# Side-chain swaps in a nanobody against the toxin Doc

Target, the bacterial toxin Doc: MYYLTEDDIILLNTFLIKKYSPKEQIDVVEPTSLHMTVESPKQYVFGEELYPSIYLKAANLYRNIVMKHIFHNGNKRTAFMALNVFLRKNSLHLKVDSDEAVEFTVRIATERLEEEEIAKWIERHIE

Starting nanobody, numbered sequentially along the chain: EVQLVESGGGLVQPGRSLTLSCAASGFISDFDFMGWYRQAPGKQRELVAAIILDDTDYADSVKGRFTISRDNAKNSIYLQMNSLRPEDTALYYCARTALGVRRPETVWGQGTQVTVSS

This is the structural model for those sequences.
């Protein structure tokens, strides 16, 4: 099982800010949230994995980056790219229309979707 | 261990086109951060184009003229350079940064010279 690091997520945010919002500040606003975001998918509670499937781990990572305001800007774009990189590192390929991906990413924040629903969405878009 | 070898540089006239190639000897993937950089004499090295997954970005000075692409079957990335100008004269480097490793290191090629002169 391969996981992303804090530096990986910062690199992705930096790239996306330069591409889509180049006048915006590149900054980690919530370093504790960033740390917890990379550690959360690995967590155990009472001797069992909190997120036992790769889809739940991916959903947890994705949801946390969307919702925790880690960066000054680009959190949603960073979350979706981090999701893609995480899945690819674990030999899974996400295939989803870009408009659908944007819409779903927004829904995570506005509807406060839980990891289980996000994981089902991820799984049905794996090739 | 990944090694990167650039090719395709040369002397060309202004307004012409050139394609740079970067072949990797080790595994690279579309989730690696790949880029083309350039360094003119007496200047700092600058990022020219970058690619990760299907997303690309370019320096303002080359936007609309240069295109970065990836060919996974050939384990290579390319830089298509159109409408070349004398200001594009530089040593061009391919670079790769692997994501998801504890200590990410950027691997550099040795570079290929592009000279744009009338």
């Amino acid at each position: 099982m391969y996981y992303l690091t804090e530096d990986d997520i910062i690199l992705l945010n930096t790239f996306l800010i330069k591409k889509y919002s180049p006048k915006e500040q590149i900054d980690v606003v919530e370093p504790t949230s960033l740390h917890m975001t990379v550690e959360s998918p690995k967590q155990y509670v009472f001797g069992e994995e909190l997120y036992p499937s790769i889809y739940l781990k991916a959903a947890n990572l994705y949801r946390n980056i969307v919702m925790k305001h880690i960066f000054h800007n680009g959190n949603k774009r960073t979350a979706f790219m981090a999701l893609n990189v995480f899945l690819r590192k674990n030999s899974l390929h996400l295939k989803v229309d870009s408009d659908e991906a944007v819409e779903f990413t927004v829904r995570i924040a506005t509807e406060r979707l839980e990891e289980e629903e996000i994981a089902k969405w991820i799984e049905r878009h794996i090739e | 261990e990944v090694q990167l070898v650039e090719s395709g540089g040369g002397l060309v006239q202004p307004g012409r086109s050139l394609t740079l190639s970067c072949a990797a000897s080790g595994f690279i993937s579309d989730f690696d951060f790949m880029g083309w950089y350039r360094q003119a004499p007496g200047k700092q090295r600058e990022l020219v184009a970058a690619i990760i997954l299907d997303d690309t970005d370019y320096a303002d000075s080359v936007k609309g003229r240069f295109t970065i692409s990836r060919d996974n079957a050939k384990n290579s990335i390319y830089l298509q350079m159109n409408s070349l100008r004398p200001e594009d004269t530089a040593l061009y480097y391919c670079a790769r940064t692997a994501l998801g490793v504890r200590r990410p290191e950027t691997v550099w090629g040795q570079g290929t010279q592009v000279t744009v002169s009338s």

Nothing here was measured experimentally: structures and binding effects alike are computed predictions.

1. Where F31S+I52D is made, the nanobody's predicted affinity slips. In the starting design, F31 in CDR1 lies against target V85, R88 and K89, and I52 in CDR2 against target F15 and M81. The mutant cannot be placed reliably, but burying a charged aspartate beside those last two nonpolar residues is probably costly. Neither swap is kept.

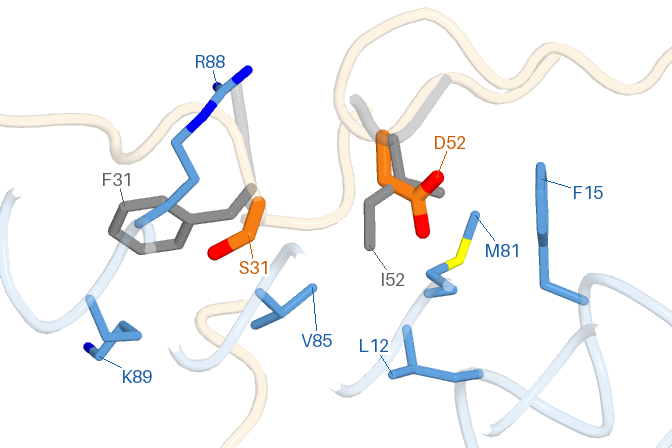
F31S+I52D laid onto the earlier design's pose near target F15, M81, V85, R88 and K89, with old side chains gray, new ones orange and target residues blue. In every panel, a dashed line is a polar contact in that particular model; the discussion ignores those that don't recur across predictions.

2. Following F31T, the complex shows greatly improved predicted binding. Threonine meets the same target residues as phenylalanine, V85, R88 and K89, and binder L53 gains contact with target V85. The smaller side chain may let the neighboring loop settle against this helix. This mutant becomes the best design so far.

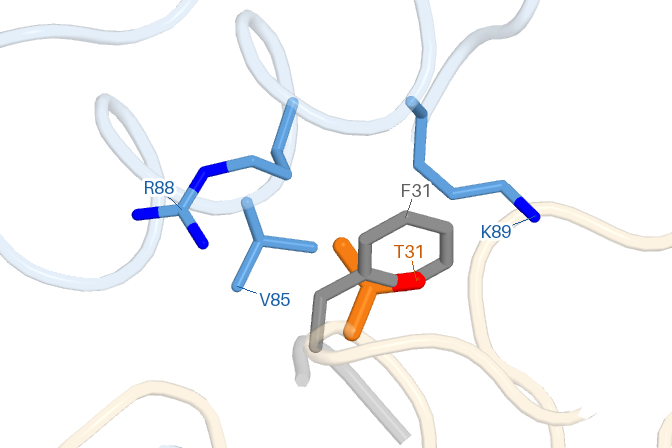
F31T beside target V85, R88 and K89.

3. With L53T+G100L in place, the binder is predicted to fall far short of the best design so far. Binder L53 had touched target V85, and the backbone of G100 in CDR3 had hydrogen-bonded to target D8. No dependable structure emerges, so lost nonpolar contact and crowding at the glycine are only possible causes. Both swaps are dropped.

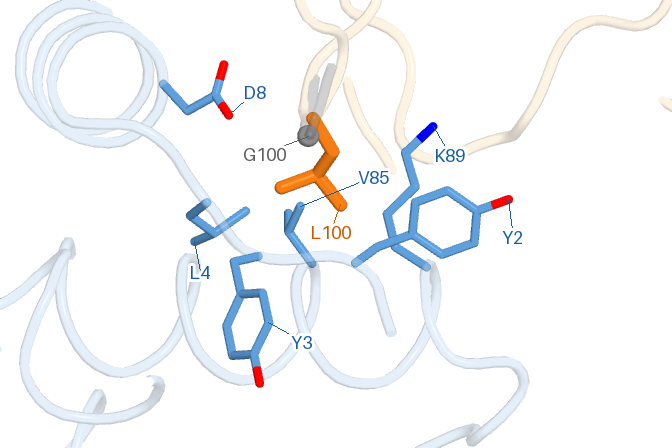
G100L near target Y2, Y3, L4 and D8.

4. Where F33Y+I52L is made, computed affinity declines. Binder Y33 retains the ring's contacts with target L11 and F15, while binder L52 keeps target M81 but trades F15 for L12. That shift or the added hydroxyl could suit this nonpolar patch less well, and the pair is set aside.

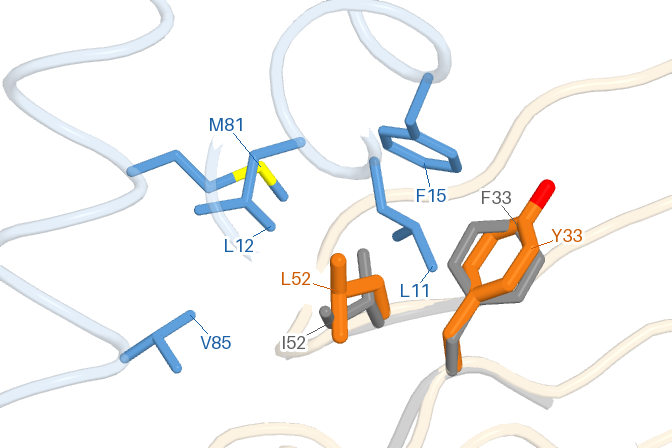
F33Y+I52L among target L11, L12, F15 and M81.

5. Following D57Y+L99K, modelled binding is severely impaired. Binder Y57 keeps target F15 and K19 and adds K18. Binder L99 had rested on target D8 and V85, with a backbone hydrogen bond to K89, whereas lysine only grazes target D7. Binder T31 gains a hydrogen bond to target K89, but binder G100 loses its bond to target D8, and binder A50 leaves target F15. A dislodged CDR3 plausibly outweighs the gains, and neither swap stays.

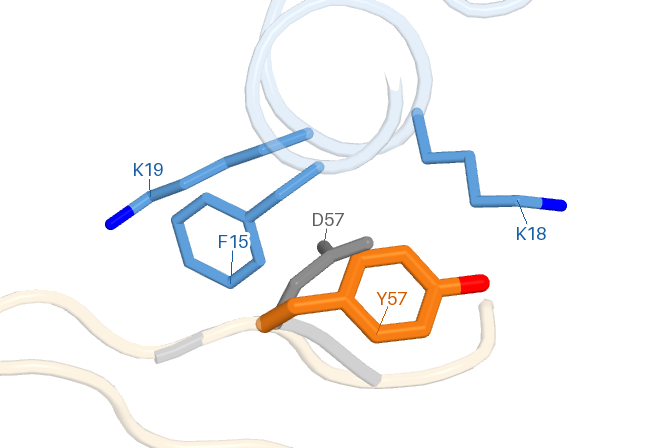
D57Y beside target F15, K18 and K19.

6. With D55E+P104R in place, the binder is predicted to outperform the best design so far. Like the aspartate, binder E55 touches target F15 and M81 and forms a salt bridge with K19. The longer side chain also restores a hydrogen bond to target Y20 seen in the starting design. Binder P104 had no lasting contact, whereas arginine lies against target D7 and L11, bonds to the D7 backbone and pairs with the charge of D8. Either swap could supply the gain, and both are carried forward.

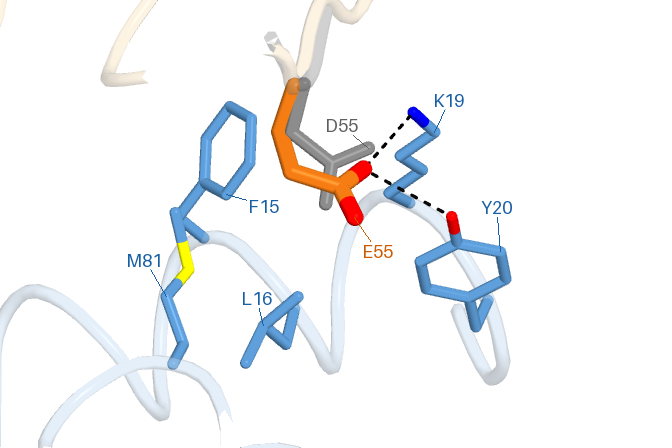
D55E near target F15, K19, Y20 and M81.

7. Where F33T+L53A is made, predicted affinity falls steeply. Binder T33 loses target F15 and hardly reaches L11, while binder A53 keeps target R88 but gives up N84 and V85. Binder D54 gains a salt bridge to target R88, and binder L99 exchanges target L12 for L11. These adjustments apparently cannot replace so much nonpolar surface, and the mutant is discarded.

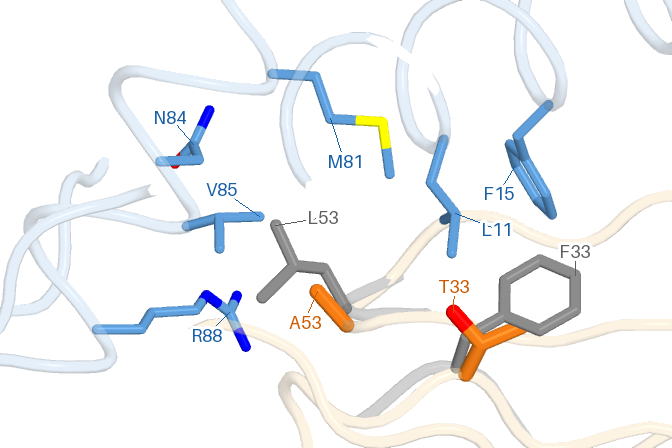
F33T+L53A facing target L11, F15, N84, V85 and R88.

8. Following G100S, the complex shows impaired computed binding. Serine keeps the backbone hydrogen bond to target D8 and adds a bond to the backbone of target Y3, but binder L99 loses target L12. Even a small side chain here may disturb the neighboring leucine by more than an extra hydrogen bond repays. Glycine stays.

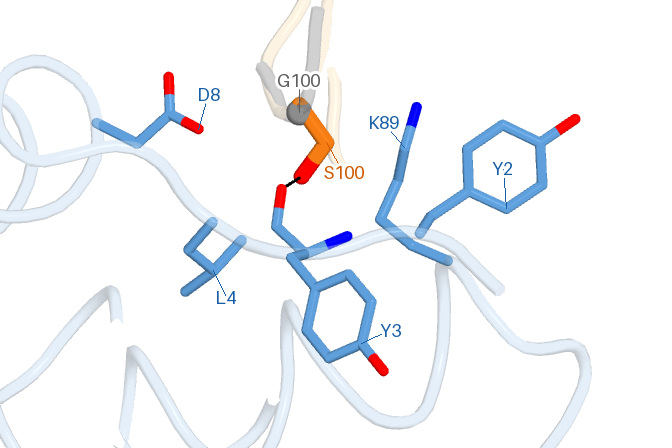
G100S beside target Y2, Y3, L4 and D8.

9. With L53K+L99Y in place, the binder is expected to underperform the best design so far by a wide margin. Binder L53 had covered target N84, V85 and R88, and binder L99 target D8, L12 and V85. The mutant's placement is uncertain. Lysine might be repelled by target R88, and tyrosine might be too bulky for its site, so the cause remains open. Both leucines are retained.

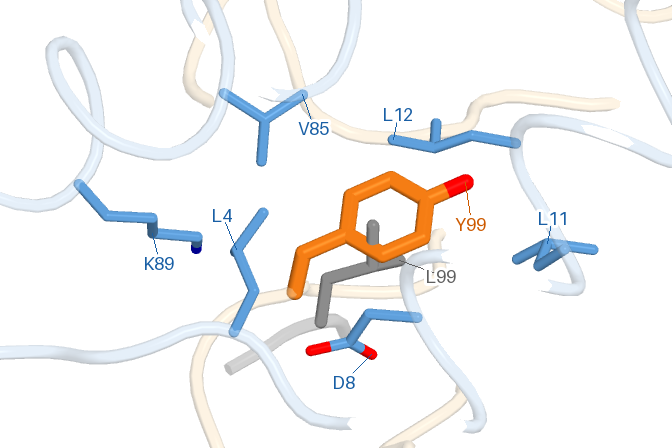
L99Y among target D8, L11, L12, V85 and K89.

10. Where I52V+G100P is made, modelled affinity drops sharply. Binder V52 still touches target F15 and M81. Proline meets target Y2 but has no amide hydrogen, and the backbone bond to target D8 passes to binder V101. Target L12 loses binder L99 and gains binder F33, while binder R104 lets go of target D7. This suggests a distorted CDR3, though the shorter valine may contribute. Neither swap is kept.

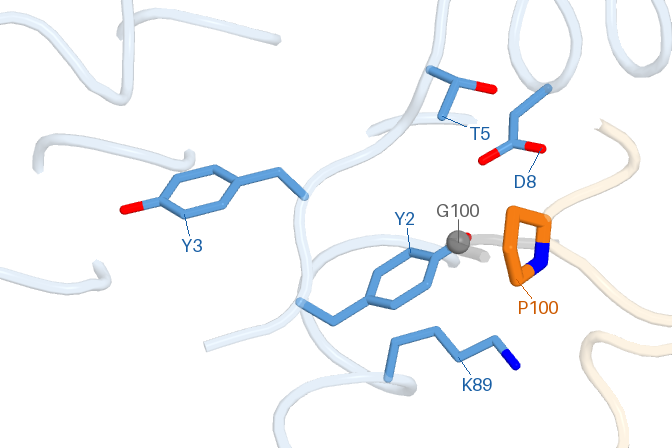
G100P near target Y2, Y3, T5 and D8.

11. Following D30E+F33W, predicted binding weakens. Binder E30 preserves the salt bridge to target R88, but binder W33 holds only target L11, losing F15. The larger ring may fit poorly, although its effect is not isolated. An added contact between binder E55 and target Y20 does not rescue the pair, which is dropped.

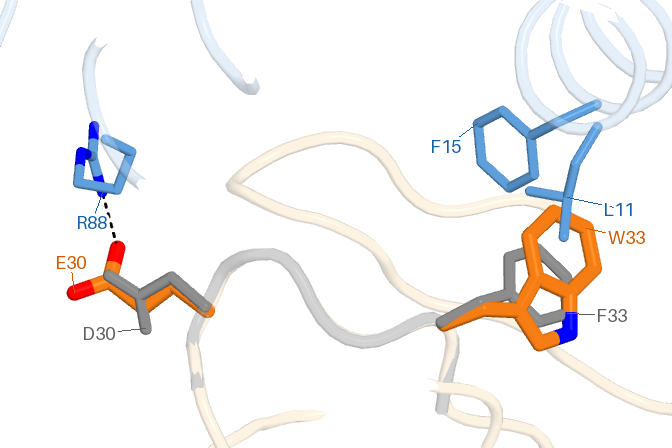
D30E+F33W beside target L11, F15 and R88.

12. With F33L+R104K in place, the binder roughly matches the best design so far in predicted affinity. Binder L33 reaches both target L11 and F15, so an aromatic ring seems unnecessary. Binder K104 keeps the salt bridge to target D8 and contact with D7, but loses the D7 backbone bond and target L11, which binder L99 now touches. Without a clear gain, the swaps are not adopted.

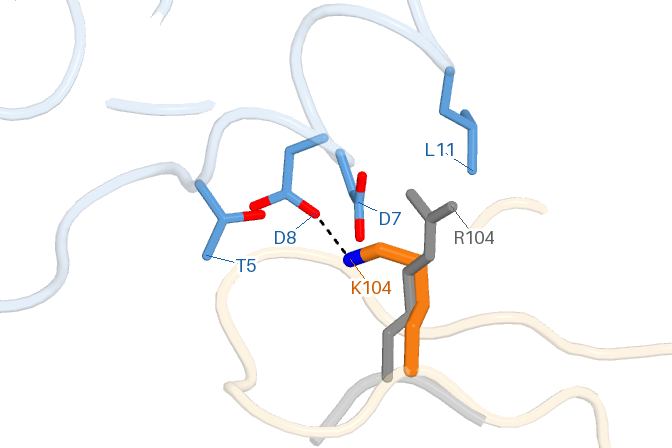
R104K near target D7, D8 and L11.

13. Where D57G+L99E is made, computed affinity plunges. Binder G57 retains little of the aspartate's contact with target F15 and K19. Binder E99 replaces the leucine's packing with a negative charge close to target D8. Repulsion could explain why binder G100 and R104 also lose their bonds to target D8, and R104 its bond to target D7. The mutant is discarded.

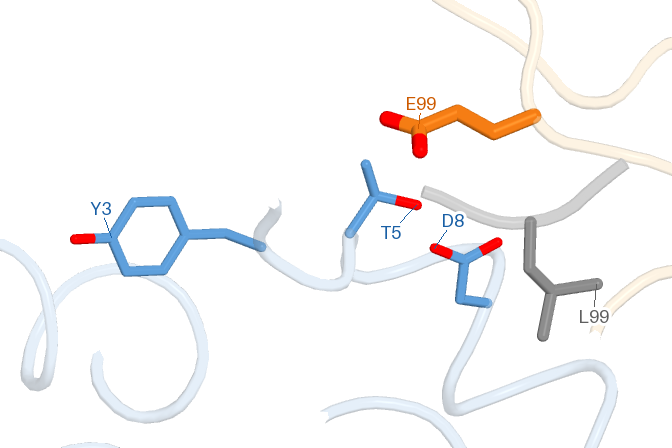
L99E near target Y3, T5 and D8, with the old binder laid onto the new pose.

14. Following F33I+L53Y, the complex shows much poorer predicted binding. Binder F33 had spanned target L11 and F15, and binder L53 target N84, V85 and R88. No trustworthy arrangement shows what replaces these contacts. Both new side chains are largely nonpolar, so shape may be the difficulty. Neither is carried forward.

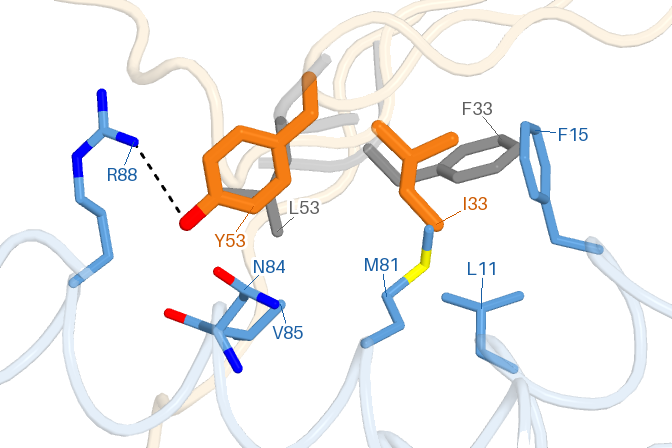
F33I+L53Y among target L11, F15, N84, V85 and R88.

15. With T31Y+D57S in place, the binder is predicted to trail the best design so far. Binder Y31 keeps target R88 and K89 but loses V85, and binder S57 keeps target F15 but loses K19. Binder E55 gains packing against target Y20. The result fits a preference for threonine over a ring at position 31, though removing a negative charge near target K19 may also matter. Both swaps are dropped.

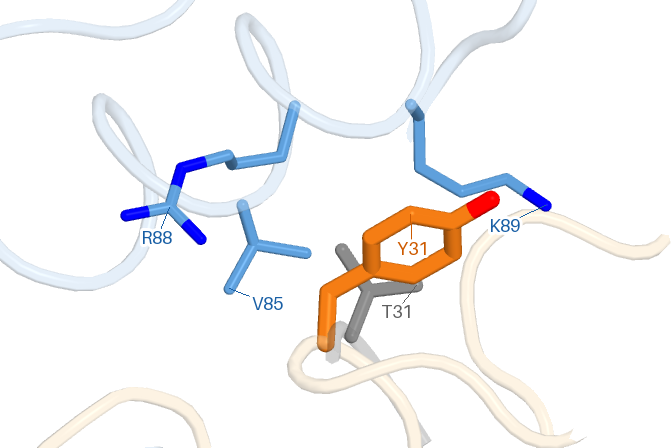
T31Y beside target V85, R88 and K89.

16. Where T97S+R104L is made, predicted affinity climbs. Binder residue 97 only brushes target L11, before and after. Binder L104 still lies against target D7 and L11, despite giving up arginine's hydrogen bond and salt bridge. The contacts do not explain the gain, although leucine may be cheaper to bury than a charged group. Both swaps join the best design so far.

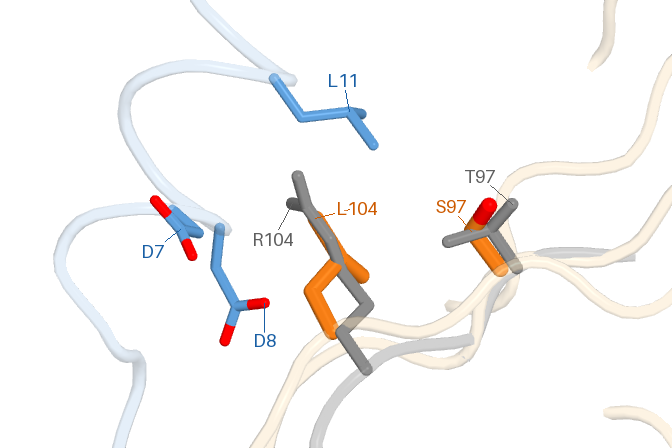
T97S+R104L near target D7, D8 and L11.

17. Following L53V, modelled binding is impaired. Leucine had spanned target M81, N84, V85 and R88, but valine reaches only R88, and new packing between binder E55 and target Y20 does not compensate. This single swap suggests that leucine's reach along the helix matters, and L53 stays.

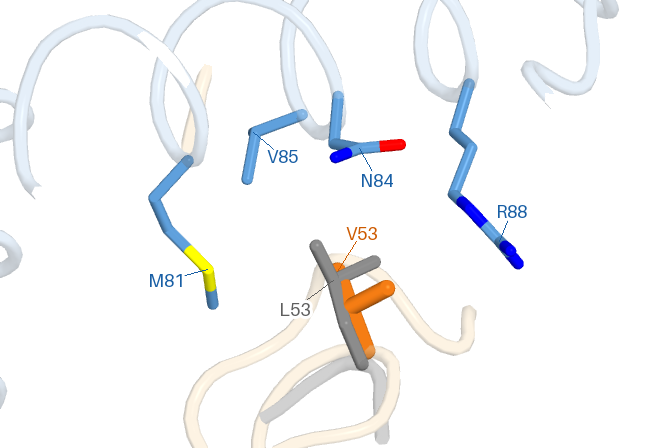
L53V facing target M81, N84, V85 and R88.

The best design overall is mutant 16, which carries F31T+D55E+T97S+P104L relative to the start. It is predicted to bind far better than the starting nanobody, and its interface is modelled with confidence.

Final nanobody: EVQLVESGGGLVQPGRSLTLSCAASGFISDTDFMGWYRQAPGKQRELVAAIILDETDYADSVKGRFTISRDNAKNSIYLQMNSLRPEDTALYYCARSALGVRRLETVWGQGTQVTVSS

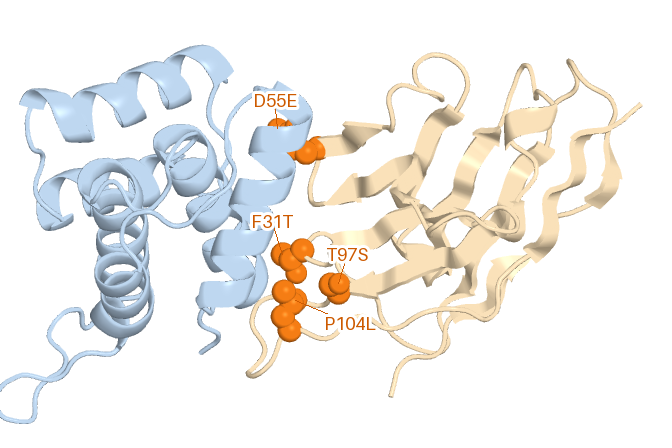
The whole final complex, with the target pale blue, the binder pale orange and side chains that differ from the start as orange spheres.

Against Doc, the predictions favor well-fitted nonpolar side chains over the helical patch formed by target L11, L12, F15, M81 and V85. Binder F33, A50, I52, L53 and L99 cover this surface. Position 33 does best when it reaches both target L11 and F15 without a polar group, as phenylalanine and leucine do. The single swaps give the firmest guidance: compact threonine at binder position 31, leucine at 53 and glycine at 100.

Around that core, the favored design places acidic binder residues against target bases, with D30 at R88, and E55 and D57 at K19. Binder E55 also hydrogen-bonds to target Y20, and the backbones of binder T56, L99 and G100 bond to target K19, K89 and D8, respectively. Leucine at binder position 104 appears to suit target D7 and L11, though it, E55 and S97 each arrived as part of a pair.

The predictions argue against shortening binder L53 or adding a side chain at G100. With less certainty, because those swaps came in pairs, they also disfavor charges at binder positions 52, 53 and 99, a small or oversized residue at 33, and replacing D57. An added hydrogen bond or salt bridge is not enough to raise predicted affinity when nonpolar packing is lost along the way.